The target is an antibiotic biosynthesis monooxygenase from Actinomycetes, or possibly one domain of it. The site is a largely helical surface, rich in charged side chains, together with neighbouring strands. The binder is an antibody Fv of 229 residues.

Target sequence: MSVRIVLEMRVLDSCEPADFLREWDNVSKAVATFSGNLGQALGRSLLDDRIFFVTSDWIDEPSFRAFETSERQDELTAGLRSLRASARMNVQQILIEHKGDRP

Starting binder: VH: QVQLVESGGGLIQPGGSLRLSCAASGFTLSKVDLSWVRQAPGKGLEWVSVIYAKGRIFYADSVKGRFTISRDNSKNTLYLQMNSLRAEDTAVYYCARLHGSFGLFRYWGQGTLVTVSS VL: QSALTQPPSASGSPGQSVTISCTGTSSDIGDDGYFSWYQQHPGKAPKLMIYEDSRRFSGVPDRFSGSKSGNTASLTVSGLQAEDEADYYCSSFDFDLNAWVFGGGTKLTVL

Predicted complex (target, then binder):
């Protein structure tokens, strides 16, 4: 069953939005090349503009854990780790998903 | 193979200075997050400092203002400049490479002993 | 300075199980934080064993297991073997201090 990672990050006050977005874009493109990755999205909280949410979808948990424990992750995610003031991660198994009928 | 080799430890008097080196091989040091962790003889582990790949630096309160972490990318080497040394700074100092979203200490050197004594 | 409390020692006979506890002193370290566990043999550098409270890192035998309840993490070593005799440290990251915290360590003796 597919899994969804939700990563909530508060960025440092000294972090310019363009730098964060550029670093996220680079990281997301690299992660998308890993086996089992289904895609990423970056959202900014509408309640607090310093809070960002990353979602990353994977075909199954073993595929995500292979990425998470890979040696390559150290380089890929390093740029984002330095820009955040806090972070919290939630790993979810997707149980039910419905697509909307009206695109 | 990822390797980290510390050097520069030794005996120093209180108030003295010492610079530790950590030579990295098997990876590009400037592309990852790196840390110093110390362990006093017979005691537990204590985090000392981190330098993130993009250059941001943090220190443990116990060493702020006295220690400076830095790196030389041309030599693929991490440094810890230790000034105003105190007896409580006596420890084996480990260089470590961080891993994952929350910073796990995946790779460690073998350590170098610093003894601060009269 | 340690916000993580471990018993200083633990022991068991070969083939038995031992559980080592690690208790955080605040919800920012305990309930909301992720715990990791490191093994250290005498004269050697620590080795990462458990991350995200209960997940074994690559190459770690399945007789090592981790769990968390509230602000207390536990490392259980089942089927004790002589090579399991080592020091064990829990760790977590404190986002308020932007600092890693280690427990004081537990010396595991295999009798």
């Amino acid at each position: 069953m597919s899994v969804r990672i939700v990563l909530e990050m508060r960025v440092l006050d000294s972090c310019e939005p363009a730098d964060f977005l550029r670093e996220w874009d680079n990281v997301s493109k690299a992660v998308a090349t890993f086996s089992g990755n289904l895609g990423q999205a970056l959202g900014r909280s509408l309640l607090d503009d310093r809070i960002f949410f990353v979602t990353s979808d994977w075909i199954d948990e073993p595929s995500f854990r292979a990425f998470e424990t890979s040696e390559r992750q150290d380089e890929l995610t390093a740029g984002l780790r330095s820009l955040r003031a806090s972070a919290r991660m939630n790993v979810q198994q997707i149980l039910i998903e419905h697509k909307g009928d009206r695109p | 193979q990822v390797q980290l080799v510390e050097s520069g430890g030794g005996l120093i008097q209180p108030g003295g200075s010492l610079r530790l080196s950590c030579a990295a091989s098997g990876f590009t040091l400037s592309k990852v997050d790196l840390s110093w962790v110390r362990q006093a003889p017979g005691k537990g582990l204590e985090w000392v400092s981190v330098i993130y790949a993009k250059g941001r630096i943090f220190y443990a309160d116990s060493v702020k203002g006295r220690f400076t972490i830095s790196r030389d990318n041309s030599k693929n080497t991490l440094y810890l400049q230790m000034n105003s040394l105190r007896a409580e700074d006596t420890a084996v100092y480990y260089c470590a490479r961080l891993h994952g979203s929350f910073g796990l200490f995946r790779y460690w050197g073998q350590g170098t002993l610093v003894t601060v004594s009269s | 300075q340690s916000a993580l409390t471990q018993p200083p020692s633990a022991s068991g006979s070969p083939g038995q199980s031992v559980t080592i506890s690690c208790t955080g002193t605040s919800s920012d370290i305990g309930d909301d934080g992720y715990f990791s566990w490191y093994q250290q043999h005498p004269g050697k550098a620590p080795k990462l064993m458990i991350y995200e409270d209960s997940r074994r890192f690559s190459g770690v035998p399945d007789r090592f297991s981790g769990s968390k309840s509230g602000n207390t993490a536990s490392l259980t070593v089942s089927g004790l073997q002589a090579e399991d005799e080592a020091d064990y440290y829990c760790s977590s990251f404190d986002f308020d201090l932007n600092a890693w915290v280690f427990g004081g360590g537990t010396k595991l003796t295999v009798l």

Numbering is sequential along each chain and follows no antibody scheme. All structures and binding outcomes here are computed from models rather than measured. Initially, the heavy-chain loops face target residues including Glu71, Asp74 and Arg81, while light-chain residues meet target Arg65, Glu68 and Thr69. Each design is made from, and compared with, the best so far, termed the template.

## Design 1: light-chain Glu52

As modelled, light-chain p.Glu52Arg is a gain for binding. The glutamate forms a salt bridge with target Arg65 but lies near the like-charged Glu68. Arginine sits near Arg65, also a like charge, and rests against target Met89. The new packing may offset the lost bridge and a lost contact between heavy-chain Tyr52 and target Arg81. This design becomes the template.

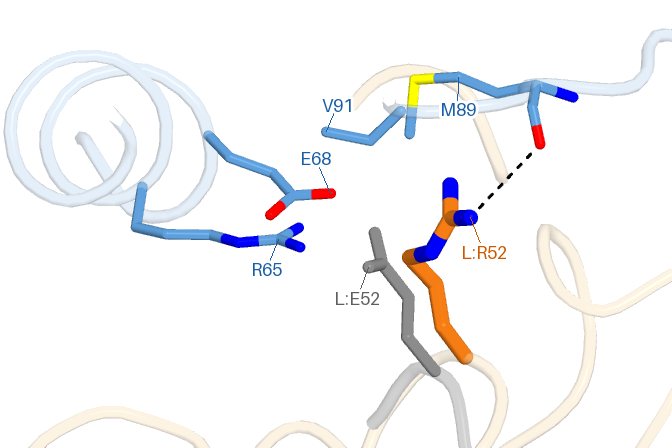
Light-chain p.Glu52Arg near target Arg65, Glu68 and Met89, with the old side chain gray, the new one orange and target residues blue. Each close-up shows one of several predicted models, with close polar atoms joined by dashes; the description keeps to bonds found in a majority of the models.

## Design 2: heavy-chain Tyr52

For heavy-chain p.Tyr52Trp, the predicted binding verdict is neutral. Neither ring holds a steady target contact from this CDR-H2 position. Changes elsewhere may cancel: heavy-chain Arg106 gains a salt bridge to target Glu71, for example, while heavy-chain Ser101 loses its backbone hydrogen bond to target Arg84. The template stands.

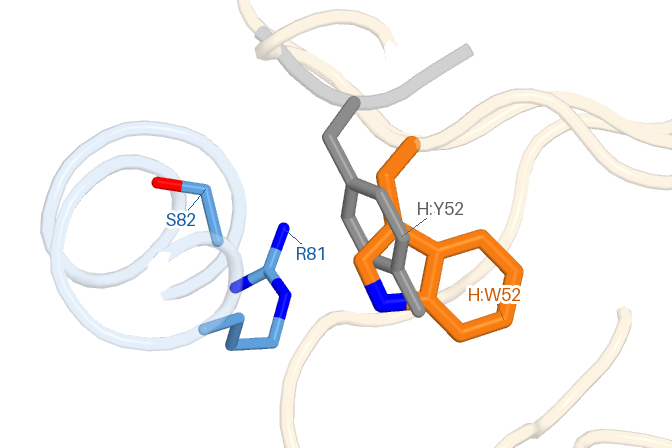
Heavy-chain p.Tyr52Trp beside target Arg81 and Ser82.

## Design 3: heavy-chain Ala53

The prediction for heavy-chain p.Ala53Ile is that it reduces binding. Alanine only grazes target Ala78, whereas isoleucine sits against it, so added contact does not account for the result. The branched side chain may crowd CDR-H2 against the helix. Alanine is retained.

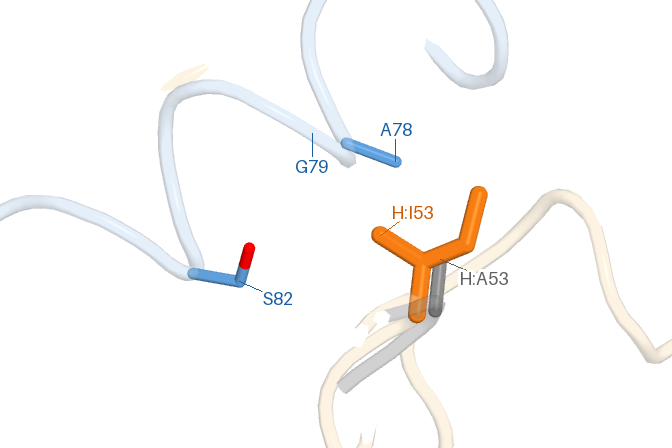
Heavy-chain p.Ala53Ile with target Ala78, Gly79 and Ser82.

## Design 4: heavy-chain Tyr107

Incorporating heavy-chain p.Tyr107Leu is expected to reduce affinity sharply. Tyrosine makes only marginal contact with target Glu71 and Asp74, yet the variant cannot be placed reliably on the target. Such light contacts explain little; leucine may support the base of CDR-H3 poorly. The mutation is discarded.

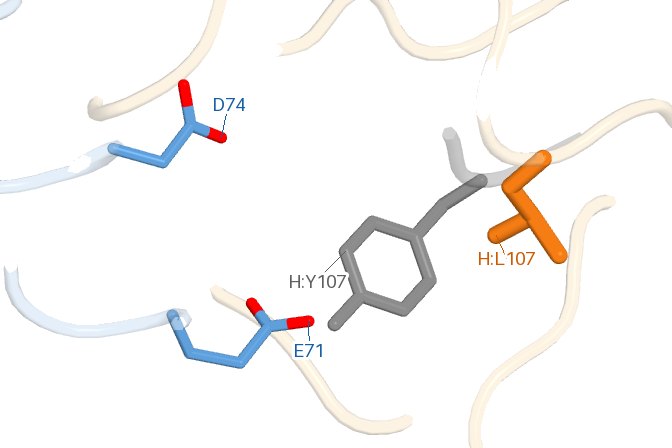
Heavy-chain p.Tyr107Leu near target Glu71 and Asp74.

## Design 5: heavy-chain Gly100

Should the binder carry heavy-chain p.Gly100Thr, its predicted affinity falls steeply. The backbone of this CDR-H3 glycine hydrogen-bonds to target Asp74 and Arg81, and with threonine no dependable binding geometry emerges. Glycine probably permits a close approach or a backbone conformation that a β-branched residue cannot match. The template keeps glycine.

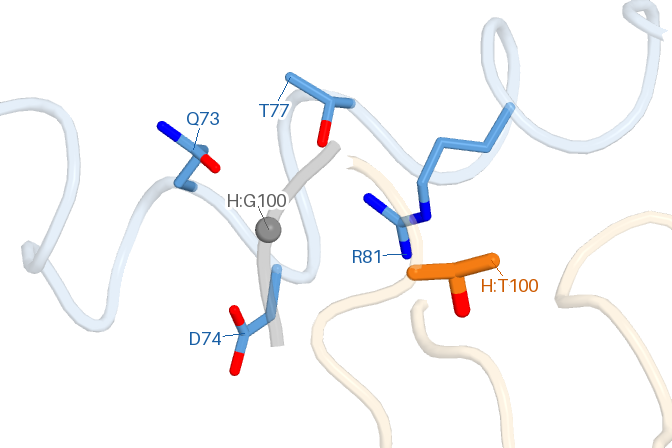
Heavy-chain p.Gly100Thr, overlaid on the template's pose, with target Gln73, Asp74, Thr77 and Arg81.

## Design 6: heavy-chain Leu98

Swapping in heavy-chain p.Leu98Asp leaves a much weaker binder in the model. Leucine only brushes target Asp74, and the variant's placement is uncertain. A carboxylate may be repelled by this acidic stretch, or CDR-H3 may need leucine for its own packing. Leucine stays.

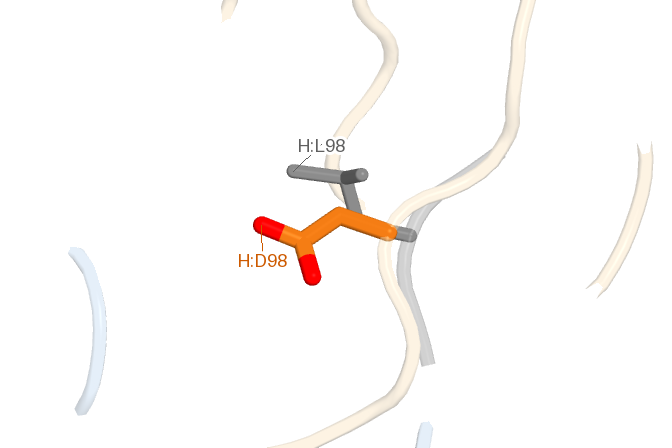
Heavy-chain p.Leu98Asp, with no target residue close enough to draw.

## Design 7: heavy-chain His99

As modelled, heavy-chain p.His99Lys is of little consequence for binding. Histidine hydrogen-bonds to target Asp74 and the Glu68 backbone. Lysine keeps the backbone bond, forms a salt bridge with Asp74 and adds hydrogen bonds to target Gln73 and the Ser70 backbone. Losses elsewhere may balance these gains, notably the contacts of light-chain Tyr51 and Phe57 with target Thr69. The template is unchanged.

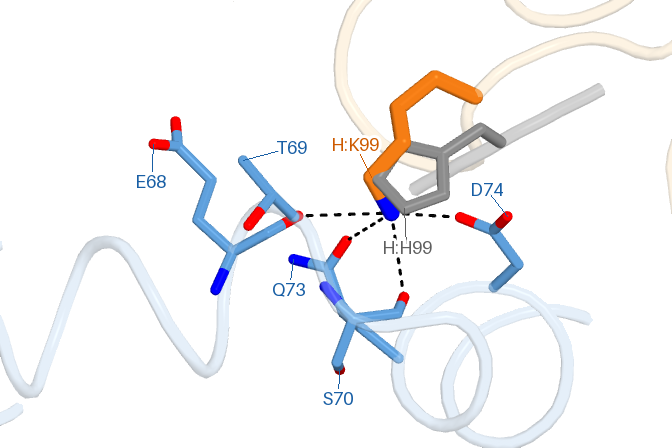
Heavy-chain p.His99Lys among target Glu68, Thr69, Ser70, Gln73 and Asp74.

## Design 8: heavy-chain His99

For heavy-chain p.His99Leu, the computed binding verdict is unfavorable. Leucine still lies against target Thr69 and Asp74, but its side chain cannot hydrogen-bond. Since lysine is tolerated, the position appears to need a polar donor as well as bulk. Histidine is retained.

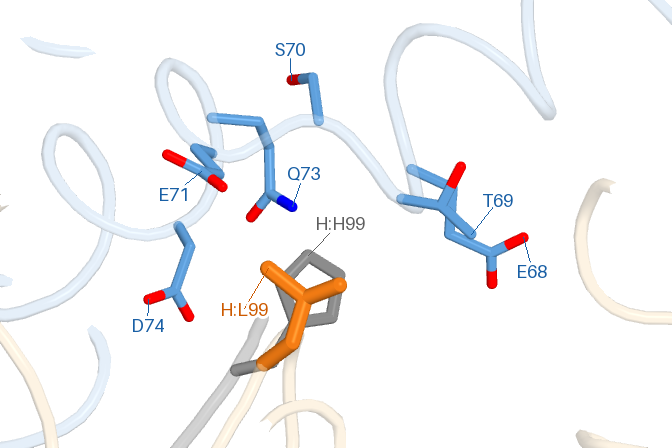
Heavy-chain p.His99Leu with target Glu68, Thr69 and Asp74.

## Design 9: heavy-chain Asp33, Ser101 and Arg106

The prediction for heavy-chain p.Asp33Gly, p.Ser101Ala and p.Arg106Tyr together is greatly reduced binding. In the template, Asp33 forms a salt bridge with target Arg81, the Ser101 backbone bonds to target Gln73 and Arg84, and Arg106 bonds to the backbone of target Thr69. The variant has no trustworthy bound arrangement and is dropped. Removing the charged side chains is a plausible cause, but no mutation is isolated.

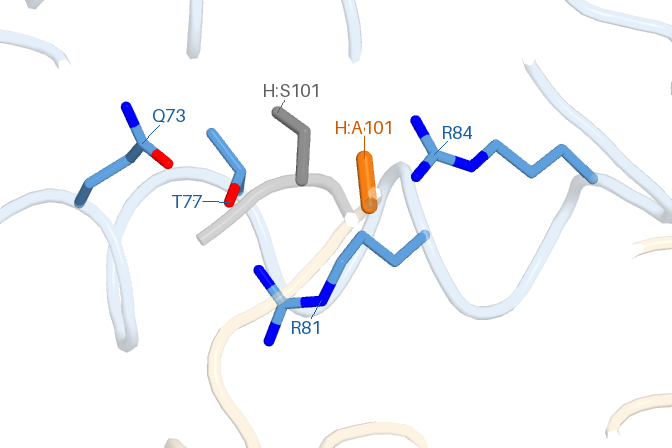
Heavy-chain p.Ser101Ala, overlaid on the template's pose, with target Gln73, Thr77, Arg81 and Arg84.

## Design 10: heavy-chain Lys54 and Ser101, light-chain Arg52

Incorporating heavy-chain p.Lys54Leu and p.Ser101Asn with light-chain p.Arg52Glu is not expected to alter affinity appreciably. Leu54 keeps lysine's contacts with target Gly79 and Ser82 and adds a backbone hydrogen bond to the latter. Asn101 touches target Leu7 and gains a side-chain bond to Arg84, but loses the bond to Gln73. Glu52 trades packing against target Met89 for the Arg65 salt bridge. Opposing effects may be hidden here, and the template stands.

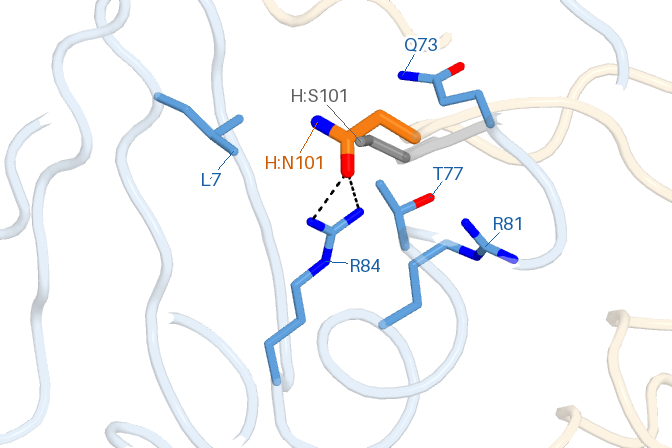
Heavy-chain p.Ser101Asn near target Leu7, Gln73 and Arg84.

## Design 11: heavy-chain Lys31

Should the binder carry heavy-chain p.Lys31Arg, its predicted affinity holds steady. Both long, basic side chains lean on target Glu75 from CDR-H1 without forming a salt bridge, so the exchange appears to offer nothing new. Lysine stays.

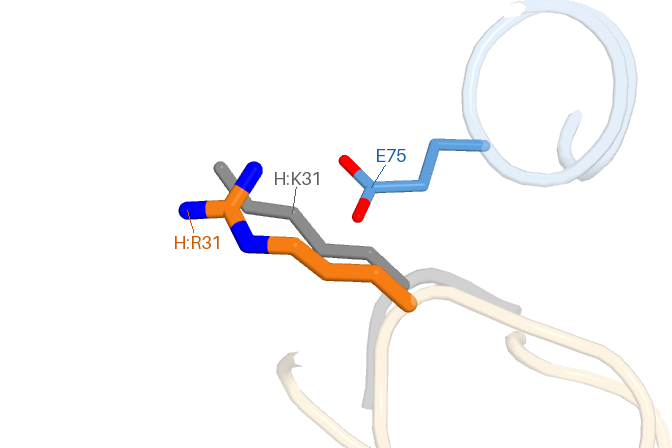
Heavy-chain p.Lys31Arg beside target Glu75.

## Design 12: heavy-chain Ser101

Swapping in heavy-chain p.Ser101Asn alone leaves a stronger binder in the model. The backbone hydrogen bonds to target Gln73 and Arg84 persist, and the amide adds another to Arg84, probably because it reaches further than serine's hydroxyl. Heavy-chain Arg97 also settles against target Glu71. This design becomes the template, and it suggests that the accompanying mutations masked a benefit in design 10.

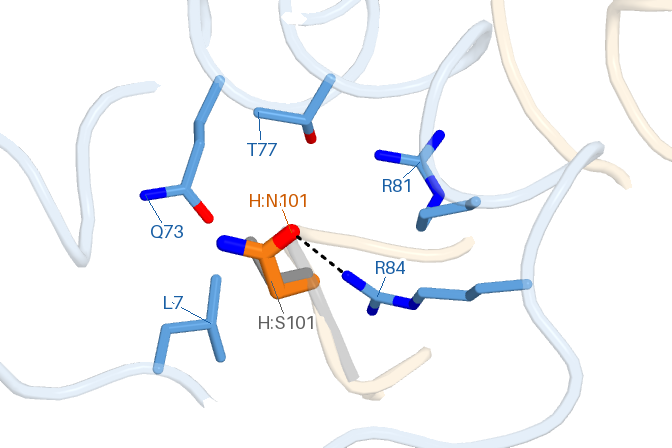
Heavy-chain p.Ser101Asn with target Gln73, Thr77, Arg81 and Arg84.

## Design 13: light-chain Arg52, Arg55 and Asp96

As modelled, the combination of light-chain p.Arg52Glu, p.Arg55Gln and p.Asp96Ser is a gain for binding. Both CDR-L2 arginines lie near target Arg65; in their place, Glu52 forms a salt bridge with it and Gln55 a hydrogen bond. This relief of like-charge crowding may outweigh losing Arg52's contacts with target Met89 and Arg55's salt bridge to target Glu61. Position 96 has no persistent target contact in either form. Credit cannot be divided, and all three mutations enter the template.

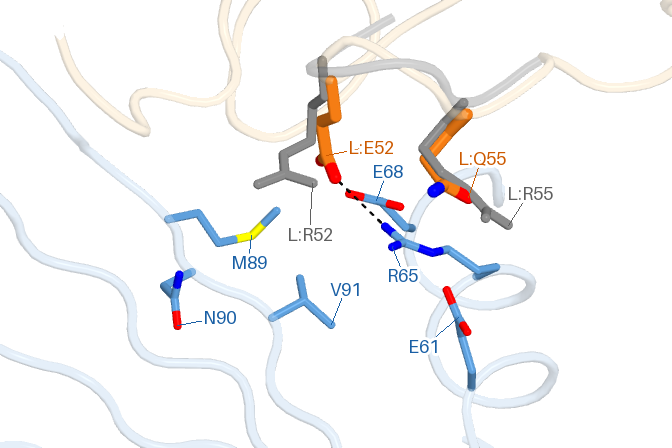
Light-chain p.Arg52Glu and p.Arg55Gln with target Glu61, Arg65, Glu68 and Met89.

## Design 14: light-chain Tyr51

For light-chain p.Tyr51Arg, the predicted binding verdict is unfavorable. This framework tyrosine hydrogen-bonds to target Glu68 and lies across Glu68 and Thr69. Arginine gains a salt bridge to Glu68 but gives up that packing and brings positive charge near target Arg65, which loses its bonds to light-chain Glu52 and Gln55. The disruption apparently costs more than the bridge returns, and tyrosine is kept.

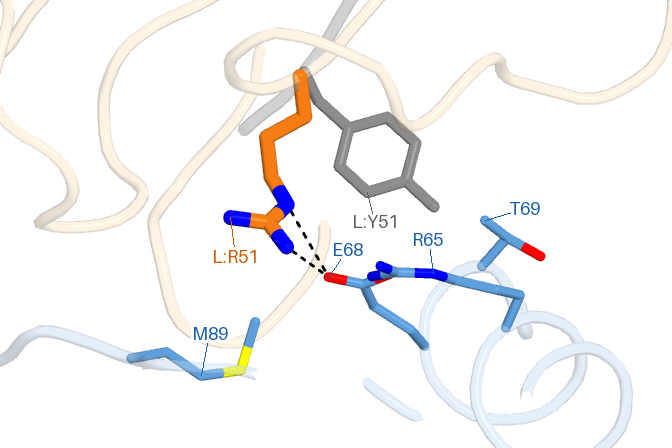
Light-chain p.Tyr51Arg among target Arg65, Glu68, Thr69 and Met89.

## Design 15: heavy-chain Lys54

The prediction for heavy-chain p.Lys54Leu alone is essentially unchanged binding. Lysine contacts target Gly79 and Ser82, while leucine keeps only the latter. Neither the charge nor the Gly79 contact seems to contribute much, and the template stands.

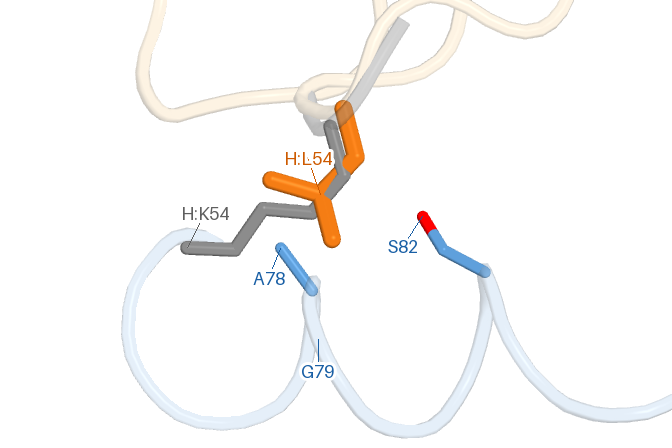
Heavy-chain p.Lys54Leu near target Ala78, Gly79 and Ser82.

## Design 16: heavy-chain Val32 and Tyr107, light-chain Asp32

Incorporating heavy-chain p.Val32Leu and p.Tyr107Arg with light-chain p.Asp32Glu is expected to leave affinity about the same. Heavy-chain Leu32 reaches target Glu75 as well as Asp74, and Arg107 forms a salt bridge with target Glu71. Conversely, light-chain Glu32 draws back from target Arg88, and CDR-H3 loses backbone bonds to target Gln73 and Asp74. In this setting, heavy-chain position 107 evidently need not be aromatic. None of the mutations is adopted.

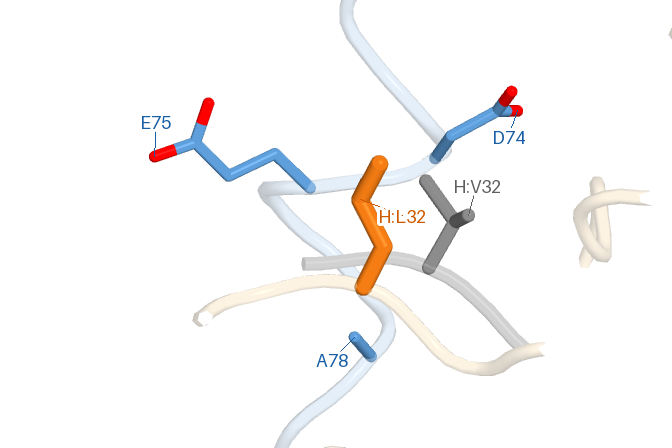
Heavy-chain p.Val32Leu with target Asp74, Glu75 and Ala78.

## Design 17: heavy-chain Tyr52

Should the present template carry heavy-chain p.Tyr52Trp, its predicted affinity rises. Neither residue contacts the target steadily, so the effect is presumably indirect. Heavy-chain Asn101 closes against target Arg84, light-chain Asp32 gains a salt bridge to target Arg88, and light-chain Tyr34 bonds to the target Met89 backbone, although heavy-chain Gly100 and Asn101 lose backbone bonds to the helix. The mutation is carried forward; its neutrality in design 2 suggests that its value depends on the surrounding sequence.

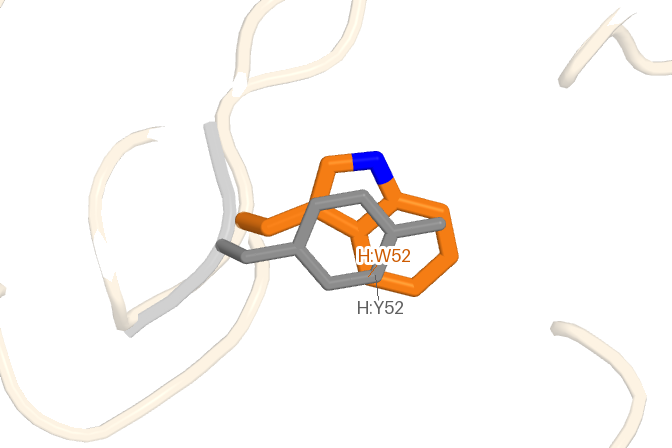
Heavy-chain p.Tyr52Trp, with no target residue near enough to show.

## Design 18: heavy-chain Asp33 and Lys54, light-chain Asn98

Swapping in heavy-chain p.Asp33Asn and p.Lys54Leu with light-chain p.Asn98Arg leaves a far weaker binder in the model. Asn33 touches target Ala78 but forfeits the Arg81 salt bridge. Leu54 shifts from target Ser82 to Leu83, and Arg98 skims target Leu12, Arg84 and Ala85, where asparagine has no steady contact. The lost bridge is the likeliest cause, since design 9 also removes Asp33, though neither design isolates it. The template is retained.

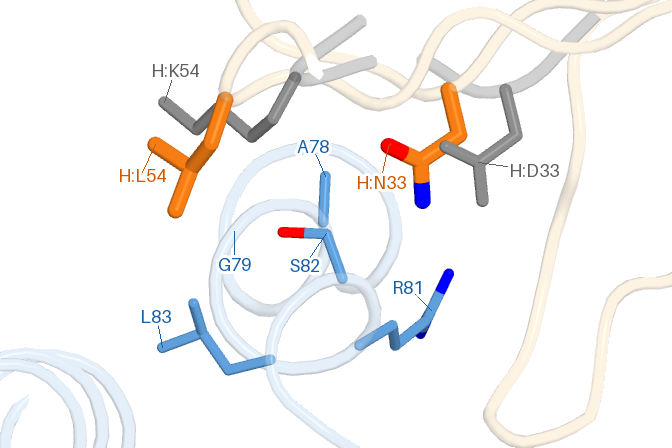
Heavy-chain p.Lys54Leu and p.Asp33Asn with target Ala78, Gly79, Arg81, Ser82 and Leu83.

## The resulting binder and the preferences of the site

Design 17 is the best overall, with a confidently modelled interface and far better predicted binding than the start. It carries heavy-chain p.Tyr52Trp and p.Ser101Asn and light-chain p.Arg55Gln and p.Asp96Ser, while light-chain position 52 has returned to glutamate.

Final binder: VH: QVQLVESGGGLIQPGGSLRLSCAASGFTLSKVDLSWVRQAPGKGLEWVSVIWAKGRIFYADSVKGRFTISRDNSKNTLYLQMNSLRAEDTAVYYCARLHGNFGLFRYWGQGTLVTVSS VL: QSALTQPPSASGSPGQSVTISCTGTSSDIGDDGYFSWYQQHPGKAPKLMIYEDSQRFSGVPDRFSGSKSGNTASLTVSGLQAEDEADYYCSSFDFSLNAWVFGGGTKLTVL

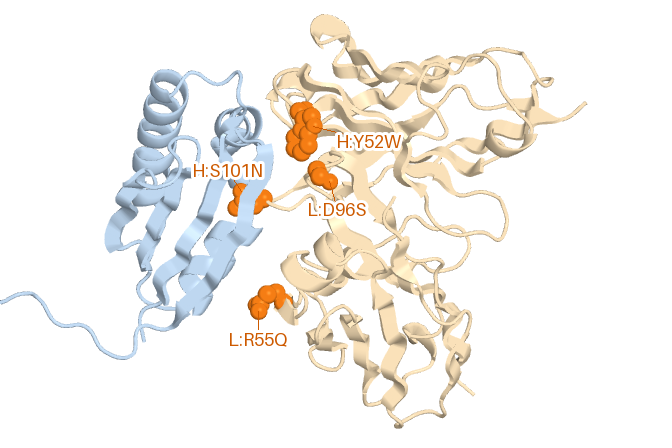
The whole final complex, with the target pale blue, the binder pale orange and side chains that differ from the start as orange spheres.

Along the helical surface, the predictions favor complementary charges and hydrogen bonds: heavy-chain Asp33 opposite target Arg81, heavy-chain Arg97 opposite target Glu71 and Asp74, and a donor such as histidine or lysine at heavy-chain position 99. They also favor asparagine at heavy-chain position 101, facing target Arg84, and, in the final background, tryptophan at heavy-chain position 52. Heavy-chain Phe102 and light-chain Phe95 cover the target strand from Ser86 to Met89, although neither is tested by mutation.

Around target Arg65, the predictions favor an acid and a neutral amide at light-chain positions 52 and 55, a pairing tested only together with light-chain Ser96. Tyrosine is preferred to arginine at light-chain position 51. The heavy-chain changes they disfavor are isoleucine at 53, aspartate at 98, threonine at 100, leucine at 99 or 107 and, probably, loss of the acid at 33. Overall, they favor a binder that preserves the residues likely to shape CDR-H3, even those that scarcely reach the target, and adds polar contacts suited to the charges nearby.